# Side-chain swaps in an antibody Fv against a MazF family regulator

The target is a bacterial MazF family transcriptional regulator.

Target sequence: MGTPAAGSVVLVPFPFSDLSQSKRRPAVVLAEAGRGDWILCQITSKAYADSRAVLLTDDDFECGSLRIESHARPAKLFTAHEGLFISEPGVLTAASLKRIRDTVVTVIQGKP

Starting Fv, with each chain numbered sequentially: VH: EVKLLESGGGLVQPGGSLKLSCAASGFNFGDTVFNWVRQAPGKGLEWIGEIGGDKETTNYTPSLKDKFIISRDNAKNTLYLQMIKVRSEDTALYYCVRISWSRGAMESWGQGTLVTVSA VL: QAVVTQESALTTSPGETVTLTCRSSTGDVRNFAGVNWVQEKPDHLFTGLIGGTSNRLPGVPARFSGSLIGDKAALTITGAQTEDEAIYFCALFDWEYTVFGGGTKLTVL

Structure prediction before any mutation:
Amino acid sequence: MGTPAAGSVVLVPFPFSDLSQSKRRPAVVLAEAGRGDWILCQITSKAYADSRAVLLTDDDFECGSLRIESHARPAKLFTAHEGLFISEPGVLTAASLKRIRDTVVTVIQGKP
Amino acid sequence: EVKLLESGGGLVQPGGSLKLSCAASGFNFGDTVFNWVRQAPGKGLEWIGEIGGDKETTNYTPSLKDKFIISRDNAKNTLYLQMIKVRSEDTALYYCVRISWSRGAMESWGQGTLVTVSA
Amino acid sequence: QAVVTQESALTTSPGETVTLTCRSSTGDVRNFAGVNWVQEKPDHLFTGLIGGTSNRLPGVPARFSGSLIGDKAALTITGAQTEDEAIYFCALFDWEYTVFGGGTKLTVL
Repeated sequence: MGTPAAGSVVLVPFPFSDLSQSKRRPAVVLAEAGRGDWILCQITSKAYADSRAVLLTDDDFECGSLRIESHARPAKLFTAHEGLFISEPGVLTAASLKRIRDTVVTVIQGKP
Repeated sequence: EVKLLESGGGLVQPGGSLKLSCAASGFNFGDTVFNWVRQAPGKGLEWIGEIGGDKETTNYTPSLKDKFIISRDNAKNTLYLQMIKVRSEDTALYYCVRISWSRGAMESWGQGTLVTVSA
Repeated sequence: QAVVTQESALTTSPGETVTLTCRSSTGDVRNFAGVNWVQEKPDHLFTGLIGGTSNRLPGVPARFSGSLIGDKAALTITGAQTEDEAIYFCALFDWEYTVFGGGTKLTVL
């Protein structure tokens, strides 16, 4: 796996205390948090209504793939150390990363 | 019309090698994720692995990863499965499968090519 | 790695509703990214039915539906027809790997 950067889509363990591959979750790396820590946004394949979810399809990837229509969830932020990243299935385009980041900012500002 | 046609099967001795091909038409090959799947006689399906549209990304069933190499030639619209040091348990029909991106679905299947491993 | 379990055989009659299930040894099927359902007819004719747990593929009859029931995936055939007699496989995708179930032989009498 290459060096993580903003726009990287990574698989992380879920729960983090167990590295079982049957409980992996994708997430998009949004920002460096220092000392190998990163701020991430959860990705899901589930089609529940979420007015803030950002649709991810093949066109949103600069390289790689999640293989299934997915949604980034800007309200589902978390921090993780890069040592927990299992693999990197893809990298988002700059435009797609910007859309997710802009939505995250909206969520943090308390806007509807 | 989507078409997938496997070829390259046949009789091979244990310890030998064989490279299977899957010729594809009727869709944008370069953007498509493919799987290889096999079915031994009288048995169920076993997922071998996949190759992504960027052709640099492959995943394999962990117990099989040293037995197979999946590759593609986008200029020829052809998917490959290289079989390494085959054993009798590798006797099976081998299928290429097109994955629908938006649905994550095993949408289109070839007819299969038979590999028989016998001493 | 997960062991995926399906009923080995089921019997139904034309016009009846039948549900096939798909369970994972590692727990709730909801922990997977998606569920695929595939139909096998003679001679080794494979057709995809459902992807992403519930998304019916183009050309698949409306009587086929995919869902989650409890911790299992389900394929429901509402109003089974004689041509639905086949073997049905589920496959669970966990973001890297896919694992097939053993298949269910559906007999329509």

All structures and binding effects described here are computed, not measured.

## Step 1: light F32I and F93H

The binder is altered by light F32I and F93H, and its predicted grip on the target is greatly loosened. In the starting design, light Phe32 in CDR-L1 hydrogen-bonds through its backbone to target Lys46, and light Phe93 in CDR-L3 rests against target Arg67. The variant cannot be placed reliably. Losing either phenyl ring may disturb the binding loops, but the two effects cannot be separated. The starting design remains the running best.

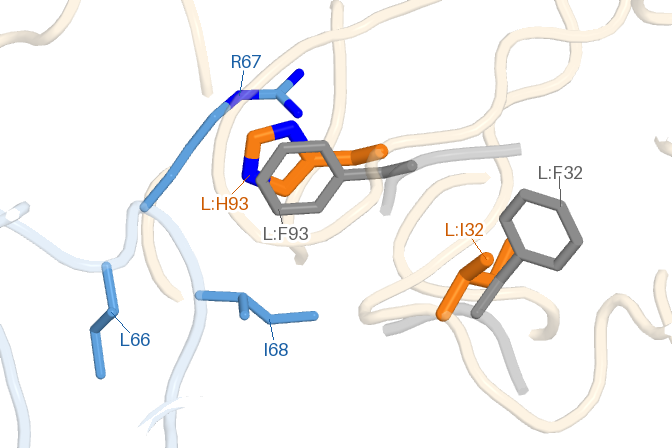
Light F32I and F93H near target Leu66, Arg67 and Ile68, with old side chains gray, new ones orange and target residues blue. Here and below, any dashes link polar atoms that lie close in one sampled model; the text follows the consensus of the predictions, so the two can differ.

## Step 2: heavy V33W and light E96D

Against the running best, the heavy V33W, light E96D variant wins on predicted affinity by a wide margin. Heavy Val33 in CDR-H1 only packs against target Arg67, whereas tryptophan also hydrogen-bonds to target Ser65. An indole suits such a site, offering both a broad face and a donor.

In CDR-L3, the shorter light Asp96 keeps the glutamate's contact with target Leu11 and salt bridge to Arg24, drops its hydrogen bond to Ser87, and now packs against Arg24. Heavy Lys55 also gains a salt bridge to target Glu88. Either swap could drive the gain, and both are carried forward.

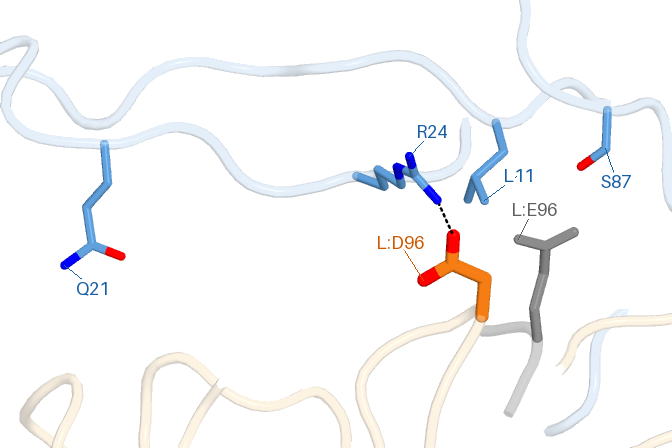
Light E96D beside target Leu11, Gln21, Arg24 and Ser87.

## Step 3: heavy W101K and light N31D

Predicted binding after heavy W101K and light N31D improves. Heavy Trp101 in CDR-H3 lies against target Thr57 and Arg67 to Glu69, with hydrogen bonds to the backbone of Leu66 and Glu69. Lysine trades these for a salt bridge to Asp58, in a target helix.

In CDR-L1, light Asp31 keeps the asparagine's backbone hydrogen bond to target Arg25 and adds one to Lys23. Better charge matching is a plausible explanation at both sites, though neither is tested alone. Both swaps join the running best.

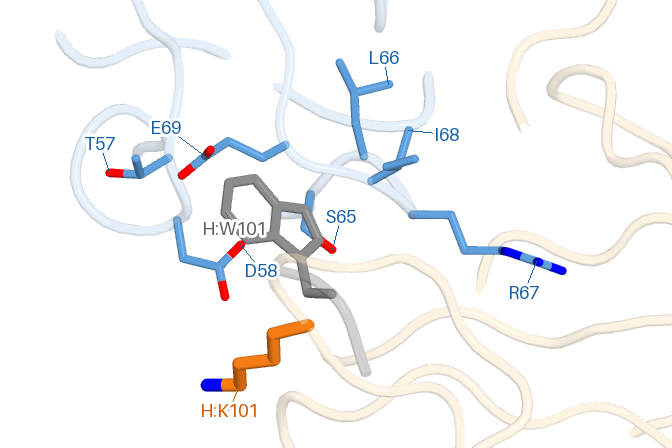
Heavy W101K with target Thr57, Asp58 and Ser65 to Glu69.

## Step 4: light A33P and D94G

The variant with light A33P and D94G is predicted to destabilize binding. Light Ala33 in CDR-L1 makes a backbone hydrogen bond to target Ser45, while proline, which has no amide hydrogen, only grazes that loop. In CDR-L3, light Gly94 replaces the aspartate's salt bridge to target Arg25 with a backbone hydrogen bond to Arg67. Light Arg30 also loses its bond to target Lys46. Either swap could be costly, and neither is kept.

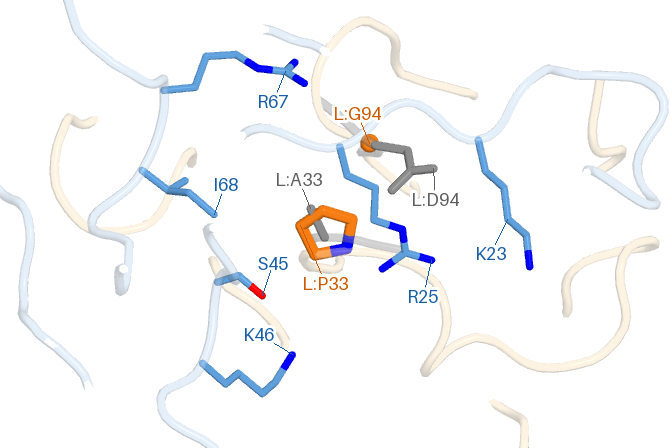
Light A33P and D94G near target Lys23, Arg25, Ser45, Lys46, Arg67 and Ile68.

## Step 5: heavy T57V and light D94G

Weaker binding is computed for heavy T57V with light D94G. Heavy Thr57 in CDR-H2 touches target Pro89, but valine, similar in shape and lacking the hydroxyl, meets Gly64 instead. Light Gly94 again exchanges the bridge to target Arg25 for a backbone bond to Arg67. The binder shifts, breaking the links from heavy Trp33 to target Ser65 and from heavy Lys55 to target Glu88. Removing the acid may be a cause shared with step 4. The running best is unchanged.

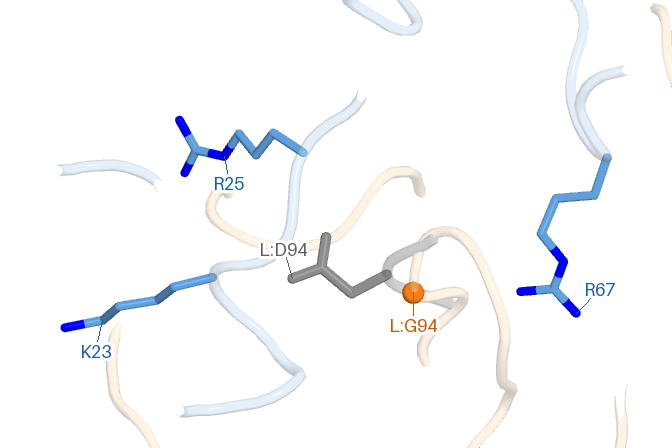
Light D94G near target Lys23, Arg25 and Arg67.

## Step 6: heavy I99W and light D94W

If the binder is given heavy I99W and light D94W, it is predicted to bind worse. Heavy Ile99 in CDR-H3 packs against target Arg67, whereas tryptophan hydrogen-bonds to that residue's backbone. Light Trp94 spreads across target Lys23 to Arg25 and hydrogen-bonds to Arg24 and Arg67, but cannot form the salt bridge. Heavy Trp33, Asp54 and Lys55 lose polar contacts, so the added bulk may unsettle the fit. Both swaps are dropped.

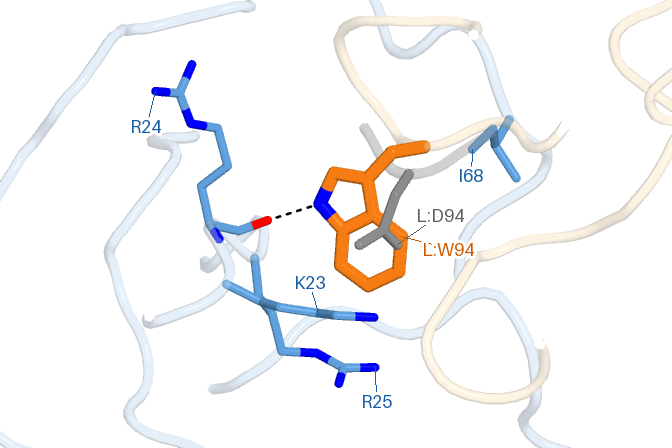
Light D94W with target Lys23, Arg24, Arg25 and Ile68.

## Step 7: heavy S100T and light D94F

Heavy S100T and light D94F sharply loosen the modelled grip. Heavy Ser100 in CDR-H3 only brushes target Arg67, and threonine makes no lasting contact. Light Phe94 gives up the bridge to target Arg25 and scarcely reaches Arg24. The binder moves, bringing light Arg30 close to the like charge of target Arg25 and breaking polar contacts of heavy Trp33 and Lys55. An apolar ring seems poorly matched to this basic strand, although the threonine may contribute. Neither is retained.

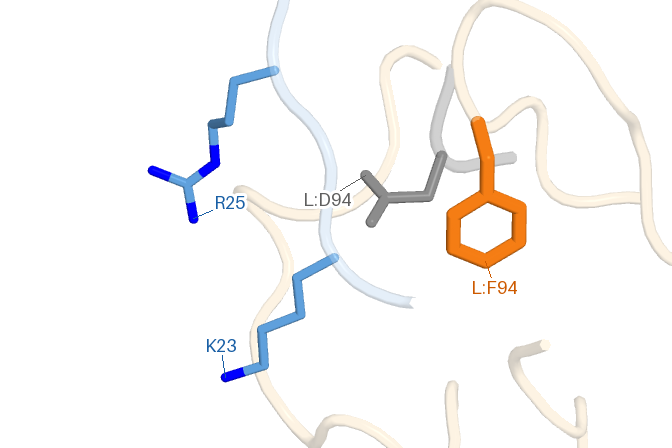
Light D94F near target Lys23 and Arg25.

## Step 8: heavy I99T and light T98D

The heavy I99T, light T98D variant roughly ties with the running best on predicted affinity. Heavy Thr99 packs against target Arg67 as isoleucine does. In CDR-L3, light Asp98 turns the threonine's hydrogen bond to that arginine into a salt bridge. Since heavy Glu50 already pairs with it, another acid may add little beyond the cost of shedding water. The running best stands.

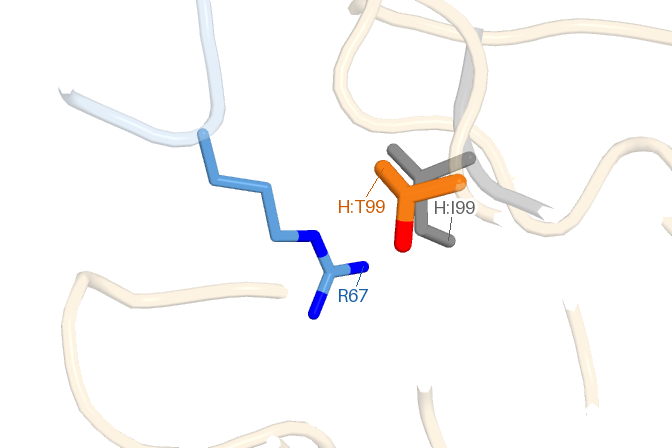
Heavy I99T beside target Arg67.

## Step 9: heavy W33V and S102V

Computed binding after heavy W33V and S102V deteriorates greatly. Back at heavy position 33, valine still touches target Arg67 but loses the hydrogen bond to Ser65. In CDR-H3, heavy Val102 forms a backbone-to-backbone bond with target Glu69, which the serine only skims, while heavy Lys101 parts from target Asp58. Together with step 2, this suggests that the tryptophan matters, though it never changes alone. The variant is set aside.

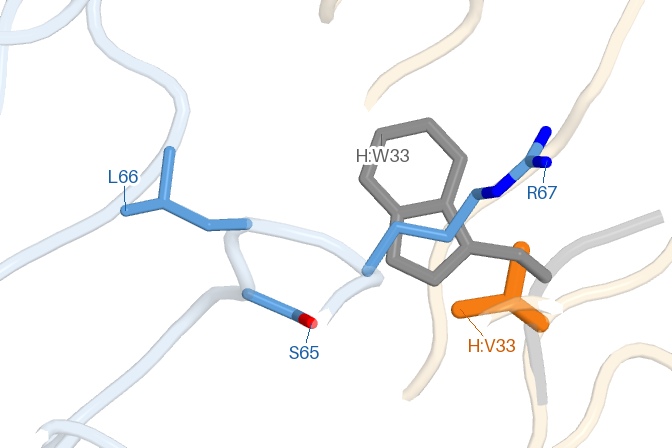
Heavy W33V with target Ser65, Leu66 and Arg67.

## Step 10: heavy D54N and G104S

For heavy D54N with G104S, the predicted effect is destabilizing. Heavy Asp54 in CDR-H2 touches target Cys63 and hydrogen-bonds to the backbone of Gly64, whereas the neutral asparagine hardly meets Gly64. In CDR-H3, heavy Ser104 packs against target Ile68 but lacks the glycine's backbone bond to Arg67. Losing these holds on the same target loop may explain the decline. Neither swap is adopted.

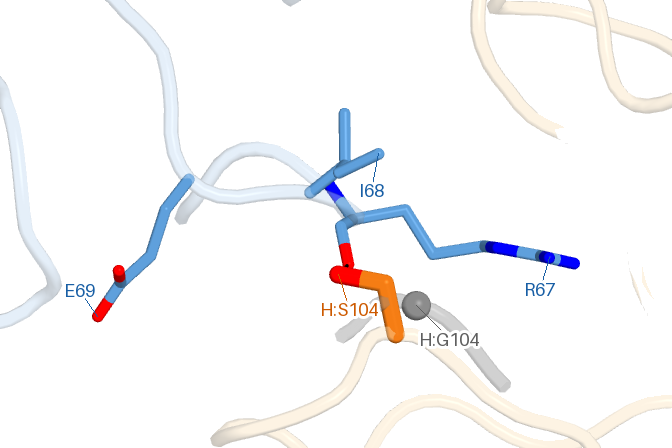
Heavy G104S near target Arg67, Ile68 and Glu69.

## Step 11: heavy W33L and light A33H

Much weaker binding is computed for heavy W33L with light A33H. No dependable pose emerges, so the new contacts are unknown. Leucine cannot supply the hydrogen bond that heavy Trp33 makes to target Ser65. Histidine may crowd the spot where the small light Ala33 bonds through its backbone to target Ser45. The running best keeps both original residues.

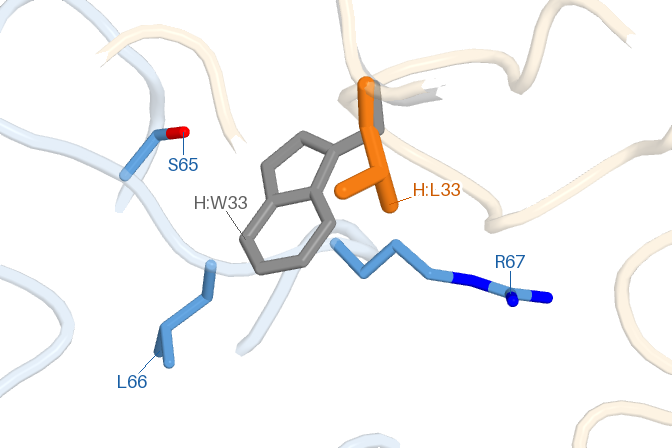
Heavy W33L, with the variant overlaid on the earlier design's pose, near target Ser65, Leu66 and Arg67.

## Step 12: heavy R103D and light A33P

Given heavy R103D and light A33P, the binder is expected to bind far worse. Heavy position 103 in CDR-H3 only grazes target Ile68 with either charge. Light Pro33 again lacks the bond to target Ser45, and light Arg30 and Phe32 both lose their backbone bonds to target Lys46. Heavy Gly104 also releases target Arg67. Proline probably disrupts the CDR-L1 backbone contacts, though the charge reversal may add to the loss. Both swaps are discarded.

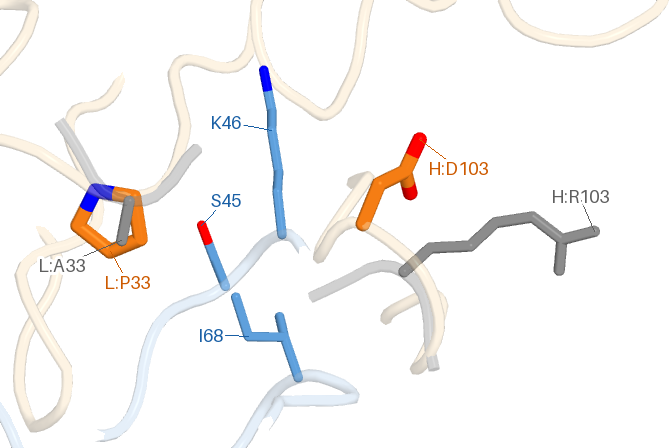
Light A33P and heavy R103D with target Ser45, Lys46 and Ile68.

## Step 13: heavy D54E and light R30H

Heavy D54E and light R30H leave the predicted grip about as it was. Heavy Glu54 reproduces the aspartate's contacts with target Cys63 and Gly64. In CDR-L1, light His30 keeps the bond to target Lys46, which uses the binder's backbone and so needs no particular side chain. Heavy Lys101 touches target Asp58 without a salt bridge, at no evident net cost. The running best is retained.

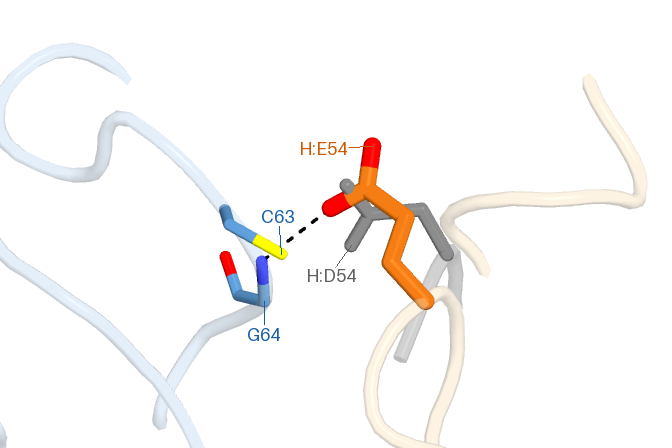
Heavy D54E beside target Cys63 and Gly64.

## Step 14: heavy K55G and I99T

The heavy K55G, I99T variant is about level with the running best in predicted affinity. Heavy Lys55 in CDR-H2 lies against target Cys63, Gly64 and Glu88 to Gly90, forming a salt bridge with Glu88. Glycine keeps none of this, while heavy Thr99 preserves the packing against target Arg67. Heavy Trp33 now reaches target Pro89, but it loses its bond to Ser65, and heavy Asp54 and Lys101 also lose polar links. The contacts do not readily explain the tie. Neither swap is carried forward.

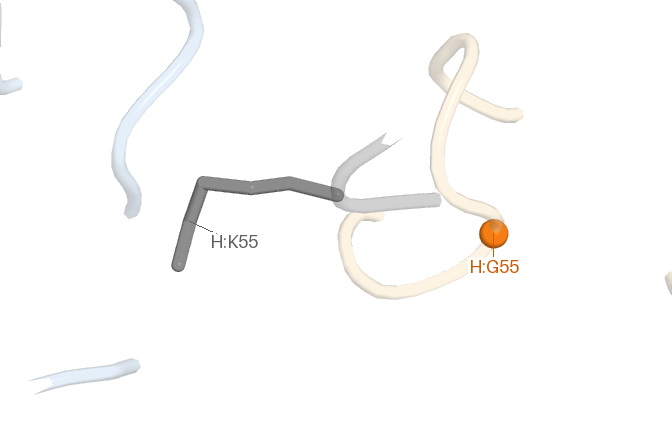
Heavy K55G, with the old binder overlaid on the new pose and no target residue near enough to draw.

## Step 15: heavy D54R and R103P

Modelled binding after heavy D54R and R103P declines. Heavy Arg54 gives up the bond to target Gly64, reaching Val91 and forming a salt bridge and a backbone bond with Glu88. Its neighbor, heavy Lys55, loses contact with target Cys63, Gly64 and Pro89. Heavy Pro103, like the arginine, stays at the fringe near target Ile68. The new bridge may merely displace existing contacts, or proline may constrain CDR-H3 unfavorably. The running best holds.

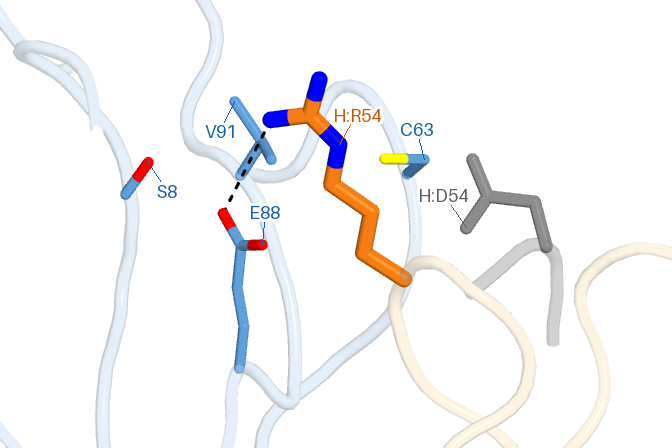
Heavy D54R, with the old binder overlaid on the new pose, near target Ser8, Cys63, Glu88 and Val91.

## Step 16: heavy K101N and light A33H

Heavy K101N with light A33H is predicted to be strongly destabilizing. Asparagine cannot replace the salt bridge from heavy Lys101 to target Asp58, and histidine again adds bulk where light Ala33 meets target Ser45. The model cannot settle on a binding position. Histidine is the likelier cause, since step 11 ends the same way and steps 13 and 14 tolerate losing that bridge. Neither swap is kept.

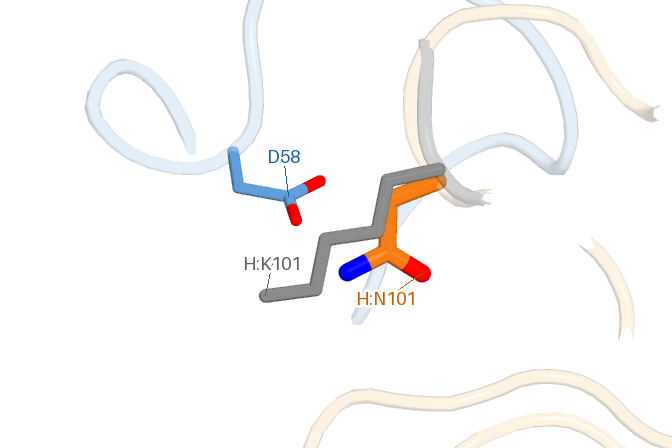
Heavy K101N, with the variant overlaid on the earlier design's pose, near target Asp58.

## Step 17: heavy R103I and G104S

Essentially unaltered binding is computed for heavy R103I with G104S. Heavy Ile103 remains peripheral, like the arginine. Heavy Ser104 packs against target Arg67 and Ile68 and, unlike in step 10, keeps a backbone bond to Arg67. Serine therefore seems acceptable when that bond survives. Heavy Lys101 again loses its bridge to target Asp58, and the running best is not replaced.

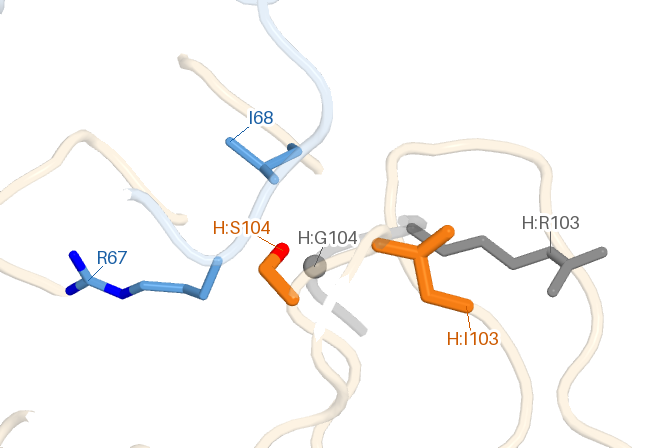
Heavy R103I and G104S beside target Arg67 and Ile68.

## Step 18: heavy D54Y and light D94Y

With heavy D54Y and light D94Y, the binder is expected to bind about as well as the running best. Heavy Tyr54 leaves target Gly64, covers Cys63 and Glu88 to Val91, and hydrogen-bonds to Glu88, while heavy Lys55 loses packing there. Light Tyr94 trades the bridge to target Arg25 for packing against Lys23 and Arg24 and a hydrogen bond to the Arg24 backbone. Tyrosine's ring and hydroxyl may compensate at both sites, or a gain at one may mask a loss at the other. The swaps are not adopted.

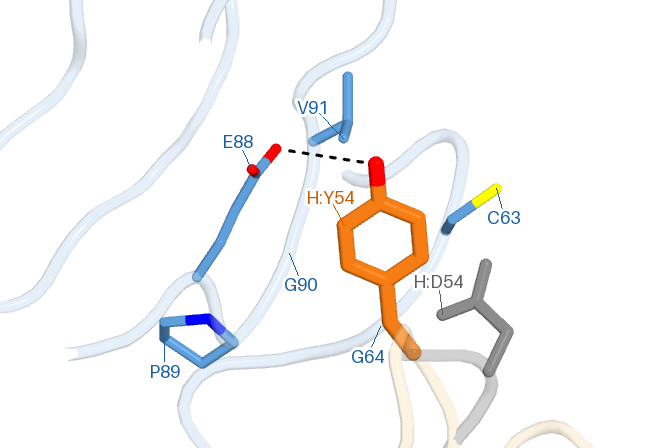
Heavy D54Y, with the old binder overlaid on the new pose, near target Cys63, Gly64 and Glu88 to Val91.

## What the predictions favor

The best design overall comes from step 3 and carries heavy V33W and W101K with light N31D and E96D. It is predicted to bind far better than the start, with a confidently modelled interface.

Final sequence: VH: EVKLLESGGGLVQPGGSLKLSCAASGFNFGDTWFNWVRQAPGKGLEWIGEIGGDKETTNYTPSLKDKFIISRDNAKNTLYLQMIKVRSEDTALYYCVRISKSRGAMESWGQGTLVTVSA VL: QAVVTQESALTTSPGETVTLTCRSSTGDVRDFAGVNWVQEKPDHLFTGLIGGTSNRLPGVPARFSGSLIGDKAALTITGAQTEDEAIYFCALFDWDYTVFGGGTKLTVL

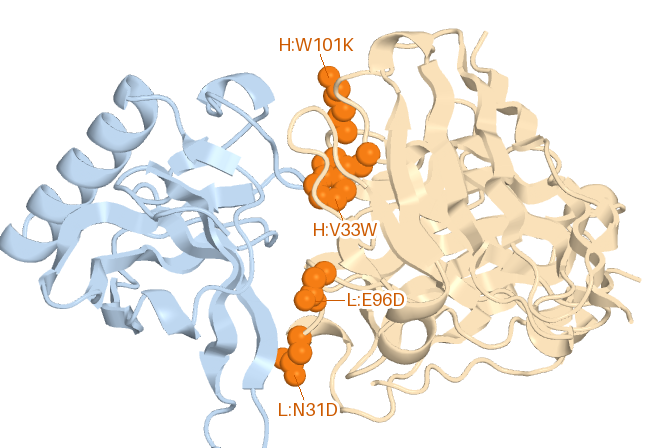
The final complex, with the target pale blue, the binder pale orange and side chains that differ from the start as orange spheres.

The predictions favor a binder that surrounds target Arg67. Heavy Trp33, Ile99 and light Phe93 pack against it, heavy Glu50 pairs with its charge, and heavy Gly104 and light Thr98 hydrogen-bond to it. Heavy position 33 appears to need a large ring with a donor for target Ser65. Light Trp95, never varied, spans target Pro26, Ser45, Leu66 and Ile68.

Facing the basic target strand from Lys23 to Arg25, aspartates are favored at light positions 31, 94 and 96. Light position 33 appears to need a small residue that preserves backbone bonding to target Ser45 and Lys46. Heavy position 54 does well with an acid, while the salt bridges of heavy Lys55 and Lys101 seem dispensable.

With the caveat that every swap is tested in a pair, the predictions disfavor valine or leucine at heavy 33, proline or histidine at light 33, and glycine, phenylalanine or tryptophan at light 94. They also argue against replacing light Phe32 and Phe93 together.